Designing an antibody against FliW

A phenylalanine sits just beyond a pair of acidic residues in a loop of the flagellar assembly factor FliW, offering a binder oily and charged surfaces side by side. FliW is our target, and the binder is an antibody Fv. Nothing here is measured: every structure and every effect on binding is a model's prediction.

Target: MIIKTKYHGETQIQEDQTIVFKNGLPGFTGEKKFVILPLSEDSPFVVLQSVQSEELAFIVASPFVFFKDYGFDLDETTVELLEIESAEDVEVMAILTIEEPFEKSTANLMAPIVVNRRKMLAKQVILHDSSYLTKQPIGGEAC

Starting design: VH: QVQLVQSGAEVKKPGASVKVSCKASGYNFIVYRMHWVRQAPGQGLEWMGYIVLYNGKTKYNEKFKGKATMTSDTSASTAYMELSSLRSDDTAVYYCARDPFIPLLMDYWGQGTTVTVSS VL: DIVMTQSPSTLSASVGDRVTITCKASQSVYNGLAWYQQKPGKAPKLLISDASSLQSGVPSRFSGSGSGTEFTLTISSLQPDDFATYFCQQYYSTPLTFGQGTKLEIK

In silico complex, binder last:
């Protein structure tokens, strides 16, 4: 099917590429179907694009690429909702806020998106009791 | 403050090789990719390729495949570009330039390294 | 490869003038175009991205416009510091390619 996208114009997608948020995305509960689109060749950043809303897209990346010690446990409700059967099912993405200059850009490590890539189901999880930040700097000085 | 500091000028004979370094400071090195661009005397700019710093993956302009080799040392926040089998037409200024992927363009450049190839 | 052609190759102007430099792509690059300023003996400096987005710290007298295959860089009131060579560059597809440059000379 052909969809309108924020960064890629009209794009043909296959239904098996669609990631389903059964309860929608927090703040966008009517938005249940998304697709992952590449942003540029070899980029660690990709786009999580709503299938129905052209203007609704998030720039995301694996938090493990930039934050080696990042980690959390999934609660039983999330494991059941996403139909997770093994650790290999699980992919994690963090939503980025891109700024000008890029050094001010941040990652939301407190609210990762958990995806079961085998079942194509996803949920944004809130890590309420963690010390992780919603605006973790990614582009500035390491210290 | 973002800085890219390149190694000093080199004078080489034809057939030799040269390795240019580009040391980064003031930002998170691995989040970016590093481009290499050359400028022959009195000429425009020519893109040579890039290295993705978090995983070491490279992409070369086909013109420079087999001539240039791009590497990095993430622990030293340094990118390298090696030119092999130098010829007189490799005489140029060579720049490193960083790219945050978003936006997709070279926002900060090193000061340039002059490589002169003469007999 | 996408060929970028700038005009004019050399431009002479006085302080206070409005100057315009054009850049043509051999095929559509959409908004994937940047403008750079290069002074003698120095590295290029990014002025404009996405055809029209001014970079931080760049004076507001610089502006860019256009899309697809035709783009312009405009300096609304030329200053002595603007003496330089200007390059356009497409980043829509690899290999990344630059225009041949426009040398701006102050009368």
């Amino acid at each position: 099917m052909i969809i309108k996208t924020k960064y890629h114009g009209e794009t043909q997608i296959q239904e098996d590429q669609t990631i389903v948020f059964k309860n929608g995305l927090p703040g966008f509960t009517g938005e249940k179907k998304f697709v992952i689109l590449p942003l540029s060749e070899d980029s660690p950043f990709v786009v999580l694009q709503s299938v129905q809303s052209e203007e609704l897209a998030f720039i995301v990346a694996s938090p493990f690429v930039f934050f080696k010690d990042y980690g959390f446990d999934l609660d039983e409700t999330t494991v059941e909702l996403l139909e997770i059967e093994s650790a290999e099912d699980v992919e994690v993405m963090a939503i980025l806020t891109i700024e000008e200059p890029f050094e001010k850009s941040t990652a939301n490590l407190m609210a990762p998106i958990v995806v079961n890539r085998r079942k194509m189901l996803a949920k944004q999880v809130i890590l309420h009791d963690s010390s992780y930040l919603t605006k973790q700097p990614i582009g500035g000085e390491a210290c | 403050q973002v800085q890219l500091v390149q190694s000093g000028a080199e004078v080489k004979k034809p057939g030799a090789s040269v390795k240019v370094s580009c040391k980064a400071s003031g930002y998170n090195f691995i989040v970016y990719r590093m481009h290499w661009v050359r400028q022959a005397p009195g000429q425009g700019l020519e893109w040579m390729g890039y290295i993705v710093l978090y995983n070491g993956k490279t992409k070369y302009n086909e013109k420079f495949k087999g001539k240039a080799t791009m590497t990095s040392d993430t622990s030293a926040s340094t990118a390298y570009m090696e030119l092999s089998s130098l010829r007189s037409d490799d005489t140029a200024v060579y720049y490193c330039a960083r790219d945050p992927f978003i936006p997709l363009l070279m926002d900060y450049w090193g000061q340039g390294t002059t490589v002169t190839v003469s007999s | 490869d996408i060929v970028m052609t700038q005009s004019p190759s050399t431009l002479s102007a006085s302080v206070g003038d409005r100057v315009t430099i054009t850049c043509k792509a051999s095929q559509s690059v959409y908004n994937g175009l940047a403008w750079y300023q290069q002074k003698p003996g120095k590295a290029p400096k990014l002025l404009i991205s996405d055809a029209s987005s001014l970079q931080s710290g760049v004076p507001s007298r610089f502006s860019g416009s256009g899309s697809g295959t035709e783009f312009t860089l405009t300096i609304s009131s030329l200053q002595p510091d603007d003496f330089a060579t200007y390059f356009c560059q497409q980043y829509y597809s690899t290999p990344l390619t630059f225009g041949q440059g426009t040398k701006l000379e102050i009368k």

Numbering is sequential along each chain. Binder residues carry VH or VL, and unlabelled residues belong to FliW. Each trial mutates the baseline, the best design so far, and its mutations carry forward only if the prediction improves.

Trial 1. VH R33 hydrogen-bonds to the E41 backbone, VH V52 grazes D42, and VH I102 nestles among L39, F45, I59 and I98. Do VH R33→N, V52→T and I102→Y damage binding?

Prediction: They do, severely. No reliable pose emerges. Shortening the arginine or crowding the hydrophobic patch with tyrosine could each be responsible.

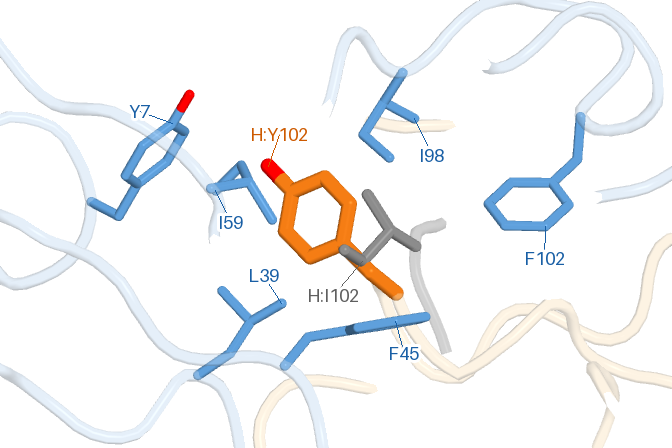
VH I102→Y near L39, F45, I59 and I98, with the old side chain gray, the new one orange and target residues blue. Here and below, any dashes link polar atoms that lie close in one sampled model; the text counts only contacts that most of the models share.

Trial 2. VH G26 brushes E141, VH V31 rests on F66 and F102, and VH K57 forms a salt bridge with D42. How is binding affected by VH G26→E, V31→F and K57→H?

Prediction: Very negatively. The binder cannot be placed with confidence. Mostly neutral histidine probably forfeits the salt bridge, and phenylalanine may be too bulky.

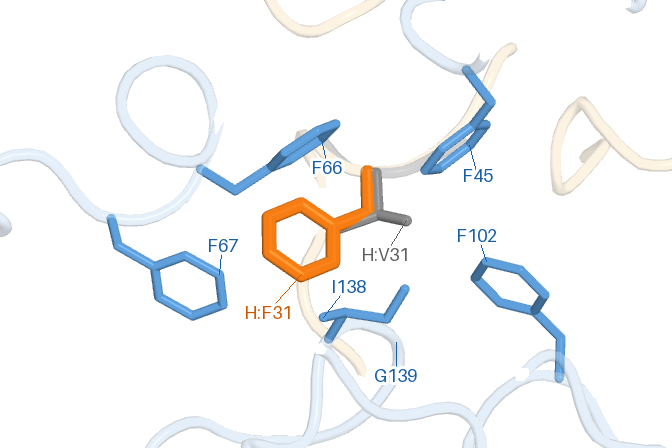
VH V31→F beside F66, F102 and I138.

Trial 3. VH V52 skims D42, VH K59 pairs with E41, and VH L104 has no lasting contact. With VH V52→Y, K59→R and L104→G, should we expect improvement?

Prediction: No, expect a steep decline. The pose is uncertain. Arginine keeps the charge, so tyrosine's bulk or a loop loosened by glycine seems the likelier cause.

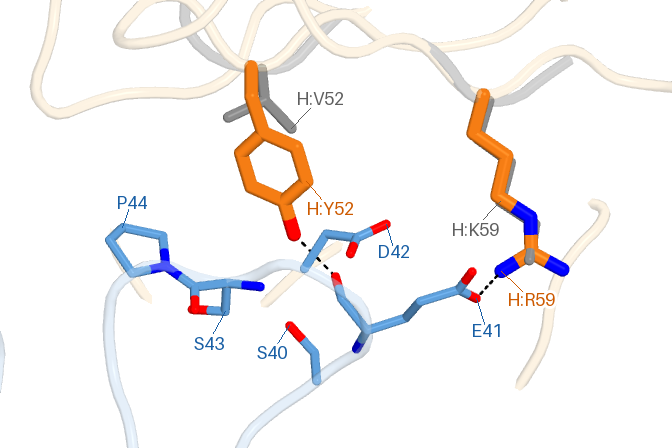
VH V52→Y and K59→R beside E41 and D42.

Trial 4. VH P103, in CDR-H3, makes no steady contact. Could VH P103→S weaken the interaction?

Prediction: Unlikely; it should strengthen it, and this becomes the baseline. Serine only grazes S40, but hydrogen bonds appear from VH R33 to S40, the VH F101 backbone to S43, and VL T94 to E41. Removing proline's constraint may let the loop settle.

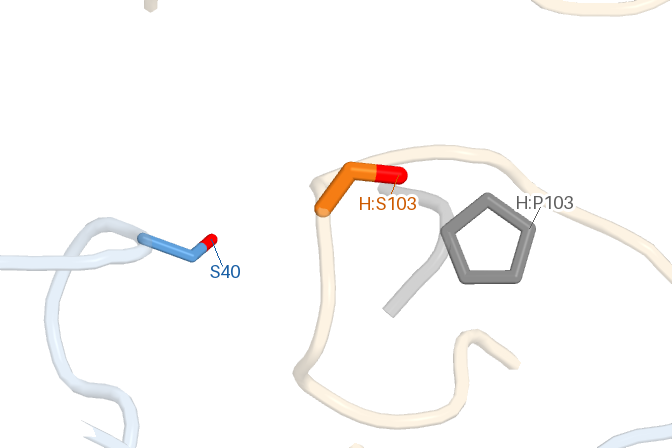
VH P103→S beside S40.

Trial 5. The VH G26 backbone hydrogen-bonds to E141, VH Y50 bonds to D42, and VH F101 covers S43, P44 and F45. Would VH G26→L, Y50→N and F101→L make a stronger or weaker binder?

Prediction: Neither; it is comparable. Asparagine lets go of D42, while VH L101 still meets P44 and F45. A new salt bridge from VH K59 to D42 may help offset the loss.

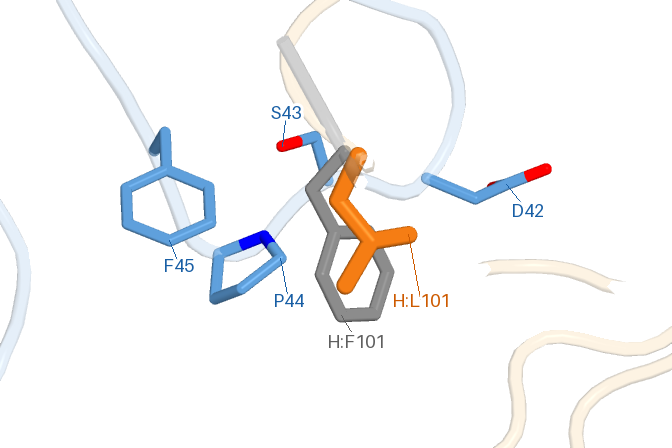
VH F101→L against S43, P44 and F45.

Trial 6. VH G26 bonds to E141, VH Y54 lies against P44 and V65, and VH P100 against F102. Do VH G26→N, Y54→N and P100→A harm binding?

Prediction: They do; binding suffers greatly. No dependable pose remains, perhaps because the smaller side chains at VH 54 and 100 give up nonpolar packing.

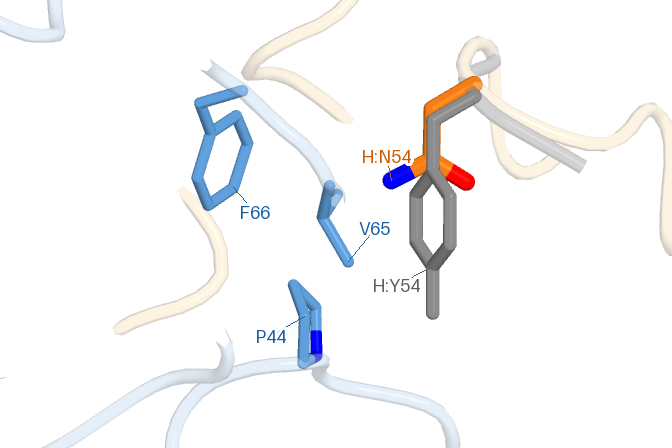
VH Y54→N near P44, V65 and F66.

Trial 7. VH V31 touches F66, F102 and I138, while VH F101 lies along S43, P44 and F45. How does binding respond to VH V31→A and F101→L?

Prediction: Positively, so both join the baseline. Alanine keeps only F66, and leucine retains phenylalanine's partners. The contacts do not explain the gain, and neither mutation can claim it alone.

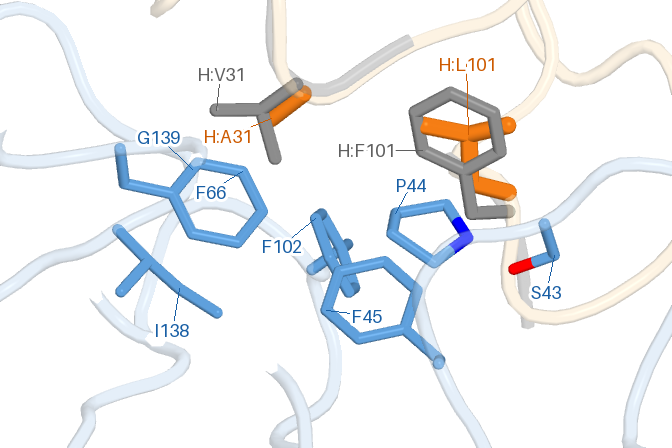
VH V31→A and F101→L with P44, F45, F66 and F102.

Trial 8. VH N28 hydrogen-bonds to the backbone of I138 and G139, VH I30 brushes V65 and F66, and VH I102 meets L39, F45, I98 and F102. Should VH N28→P, I30→T and I102→Y improve the binder?

Prediction: No, expect a large decline. The pose shifts, proline loses those hydrogen bonds, and tyrosine lies along D42 to F45 instead. Its ring may not fit where isoleucine does.

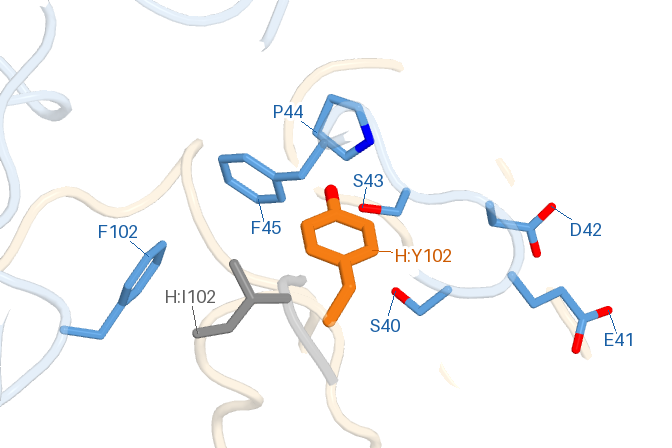
VH I102→Y beside D42, S43, P44 and F45.

Trial 9. VH S103 lightly touches S40. Could VH S103→T weaken the interaction?

Prediction: Unlikely; it should stay similar. Threonine touches S40 just as lightly, suggesting that either small polar residue serves. The baseline keeps serine.

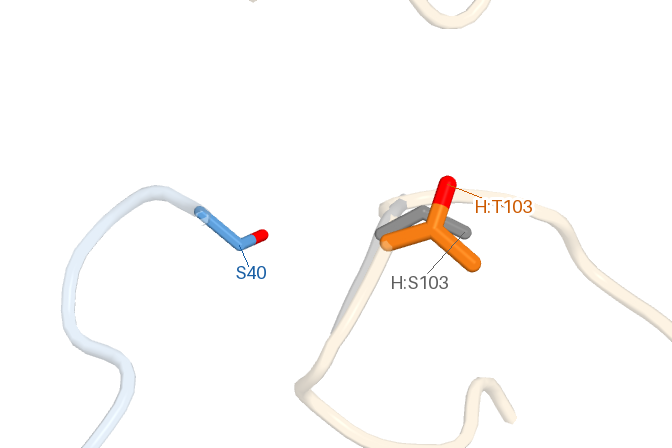
VH S103→T beside S40.

Trial 10. VH Y27 skims E103 and G139 to E141, VH I30 brushes V65 and F66, and VH K57 pairs with D42. Would you call the binder stronger or weaker after VH Y27→N, I30→F and K57→Y?

Prediction: Much weaker. Phenylalanine leans on F66 and the new tyrosine on D42, but the salt bridge disappears, as does the hydrogen bond from VH Y32 to G139. The packing apparently cannot repay these losses.

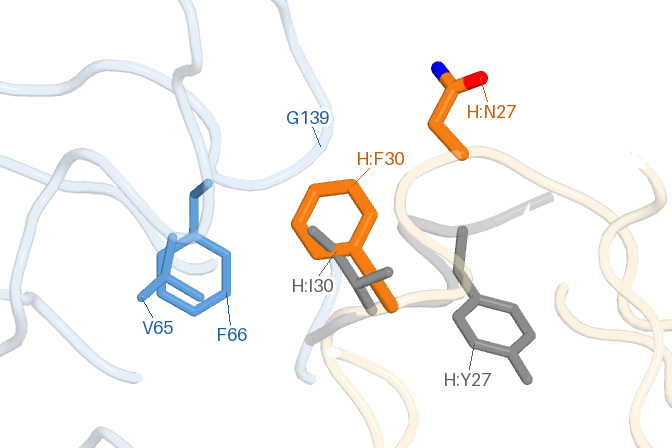
VH Y27→N and I30→F with V65, F66 and G139.

Trial 11. VH G26 grazes E141, VH R33 hydrogen-bonds to S40 and E41, and VH Y50 to E41 and D42. Do VH G26→N, R33→F and Y50→H damage binding?

Prediction: They do, badly. No convincing pose is found. Phenylalanine cannot supply arginine's charge or hydrogen bonds, a plausible liability beside this acidic loop.

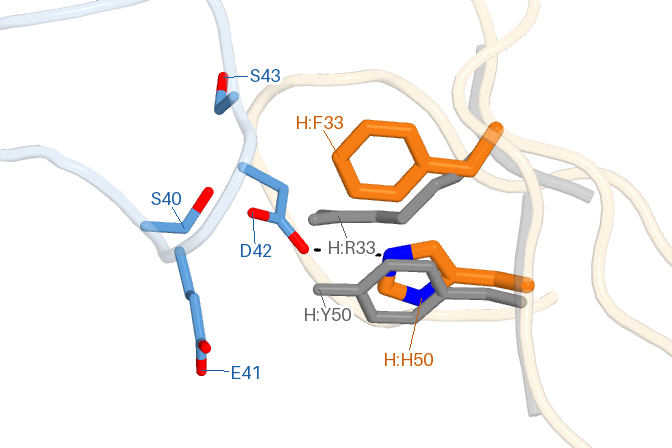
VH R33→F and Y50→H facing S40, E41 and D42.

Trial 12. VH I102 sits among L39, F45, I98 and F102, VL Q55 just reaches E100, and VL T94 hydrogen-bonds to E41. How is binding affected by VH I102→L with VL Q55→R and T94→S?

Prediction: Positively, and all three enter the baseline. Leucine keeps the same partners, serine keeps the hydrogen bond, and arginine forms a salt bridge with E100. That bridge is an appealing explanation, though no trial isolates it.

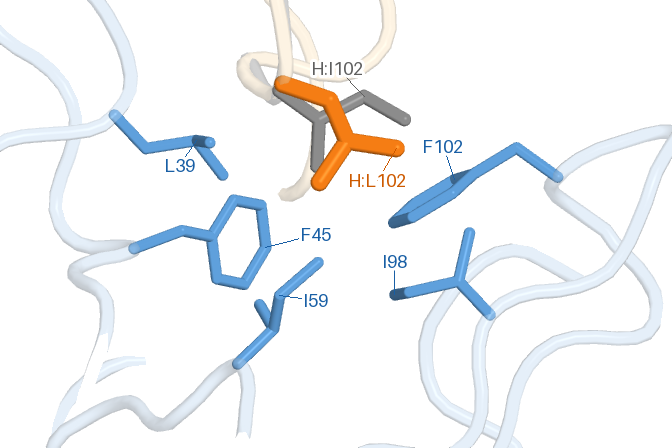
VH I102→L among L39, F45, I98 and F102.

Trial 13. VH A31 touches F66, VH L102 occupies the hydrophobic patch, and VL S94 bonds to E41. If we introduce VH A31→L and L102→I with VL S94→G, should we expect improvement?

Prediction: No, expect a decline. Isoleucine holds the patch, and glycine bonds to E41 through its backbone. VH L31 adds F102 and I138, but VH N28 and Y32 lose hydrogen bonds to G139, so its bulk may displace CDR-H1.

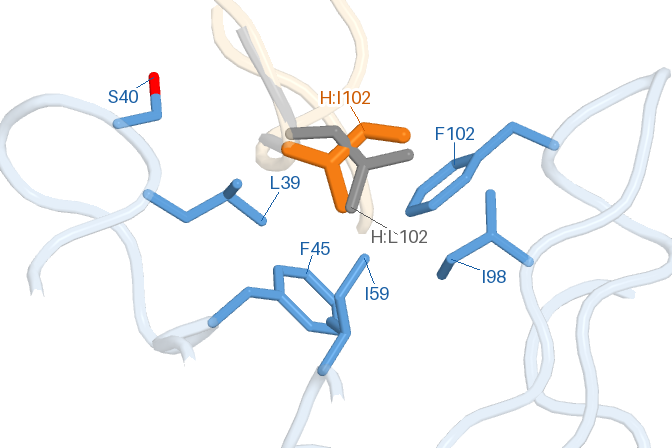
VH L102→I among L39, F45, I98 and F102.

Trial 14. Neither VH L53 nor VL S93 steadily touches FliW. Could VH L53→P and VL S93→K weaken the interaction?

Prediction: Unlikely; it should stay much the same. Proline makes no lasting contact, and lysine only brushes E41, probably too loosely for its charge to matter. The baseline stands.

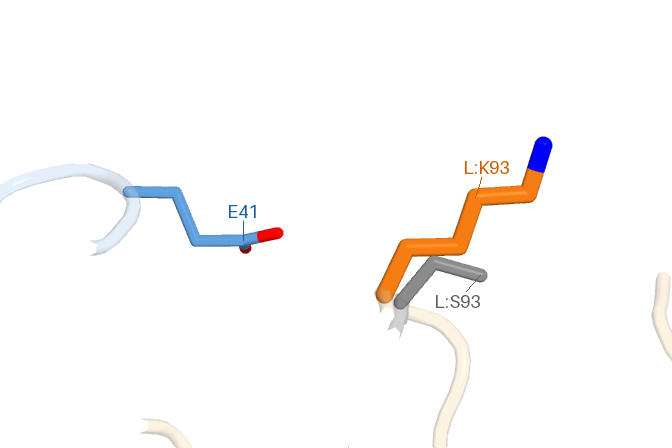
VL S93→K near E41.

Trial 15. VH R33 bonds to S40 and E41, VH K57 pairs with D42, and VH S103 skims S40. Would VH R33→T, K57→S and S103→T give a stronger or weaker binder?

Prediction: Far weaker, with no trustworthy pose. VH S103→T changes little by itself, so suspicion falls on removing the positive charges facing the acidic loop.

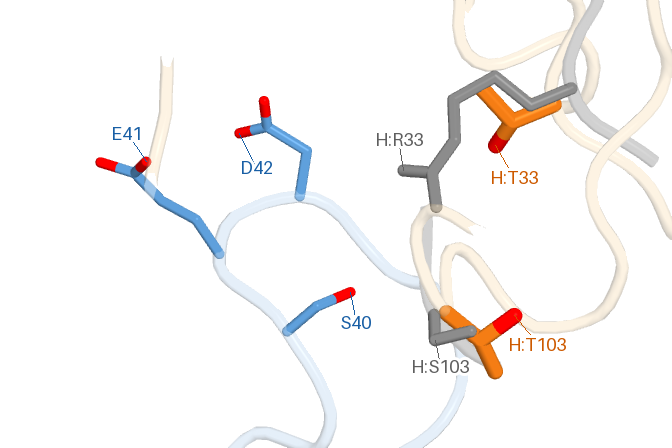
VH R33→T and S103→T beside S40, E41 and D42.

Trial 16. VH L101 lies along S43, P44 and F45, while VH L53 and M106 have no stable contact. Do VH L53→P, L101→F and M106→I harm binding?

Prediction: They don't; binding improves, giving a new baseline. Phenylalanine keeps leucine's partners and the other two stay clear of FliW, so the contacts leave the gain unexplained.

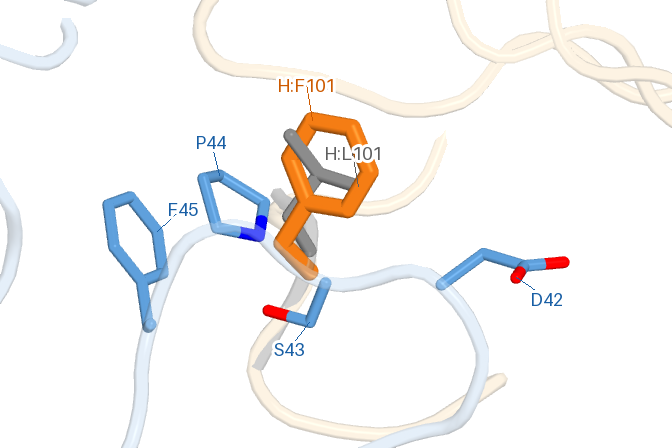
VH L101→F against S43, P44 and F45.

Trial 17. VH N28 bonds to I138 and G139, VH Y32 rests on F102 and bonds to G139, and VH L102 occupies the hydrophobic patch. How does binding respond to VH N28→H, Y32→I and L102→W?

Prediction: Very negatively. The pose shifts, the hydrogen bonds to G139 vanish, and VH R33 loses its bonds to S40 and E41. Tryptophan leaves L39, I98 and F102 for the acidic loop, as tyrosine does, again suggesting a size limit.

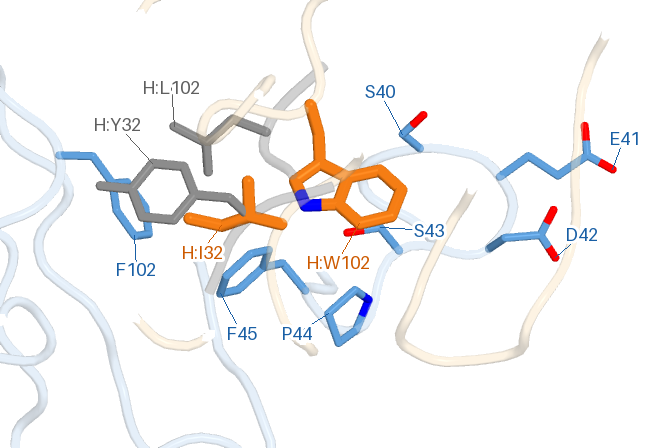
VH L102→W and Y32→I with D42, P44, F45 and F102.

The best design comes from trial 16 and is predicted to bind far better than the start. It carries VH V31→A, L53→P, I102→L, P103→S and M106→I, with VL Q55→R and T94→S.

Final design: VH: QVQLVQSGAEVKKPGASVKVSCKASGYNFIAYRMHWVRQAPGQGLEWMGYIVPYNGKTKYNEKFKGKATMTSDTSASTAYMELSSLRSDDTAVYYCARDPFLSLLIDYWGQGTTVTVSS VL: DIVMTQSPSTLSASVGDRVTITCKASQSVYNGLAWYQQKPGKAPKLLISDASSLRSGVPSRFSGSGSGTEFTLTISSLQPDDFATYFCQQYYSSPLTFGQGTKLEIK

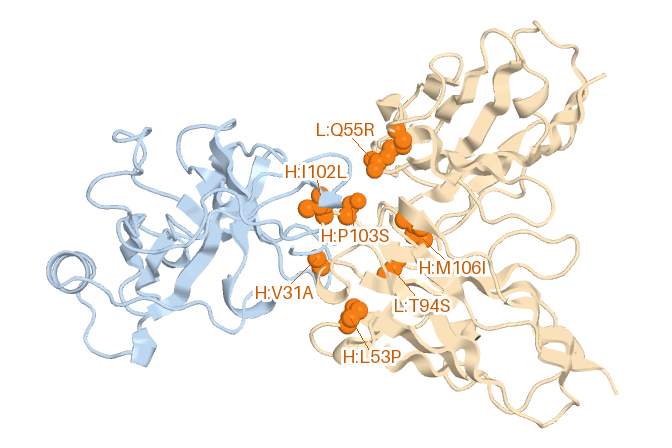
The final complex, with FliW pale blue, the binder pale orange and side chains that differ from the start as orange spheres.

What does FliW want from a binder? Most mutations come in groups, so the answer is largely inferred. The predictions favor leucine or isoleucine at VH 102 against L39, F45, I98 and F102, phenylalanine or leucine at VH 101 over P44, and serine or threonine at VH 103. Nearby, they favor a small VH 31 against F66, with VH Y54 and P100 retained for packing.

Around the acidic residues, they favor positive charges and hydrogen-bond donors: VH R33, Y50, K57 and K59 and a hydroxyl at VL 94 for S40 to D42, VH R98 for E103, and VL R55 for E100. They disfavor large aromatics at VH 102, bulk at VH 31, loss of charge at VH 33 or 57, and mutations at VH N28 or Y32 that give up hydrogen bonds to the backbone around G139.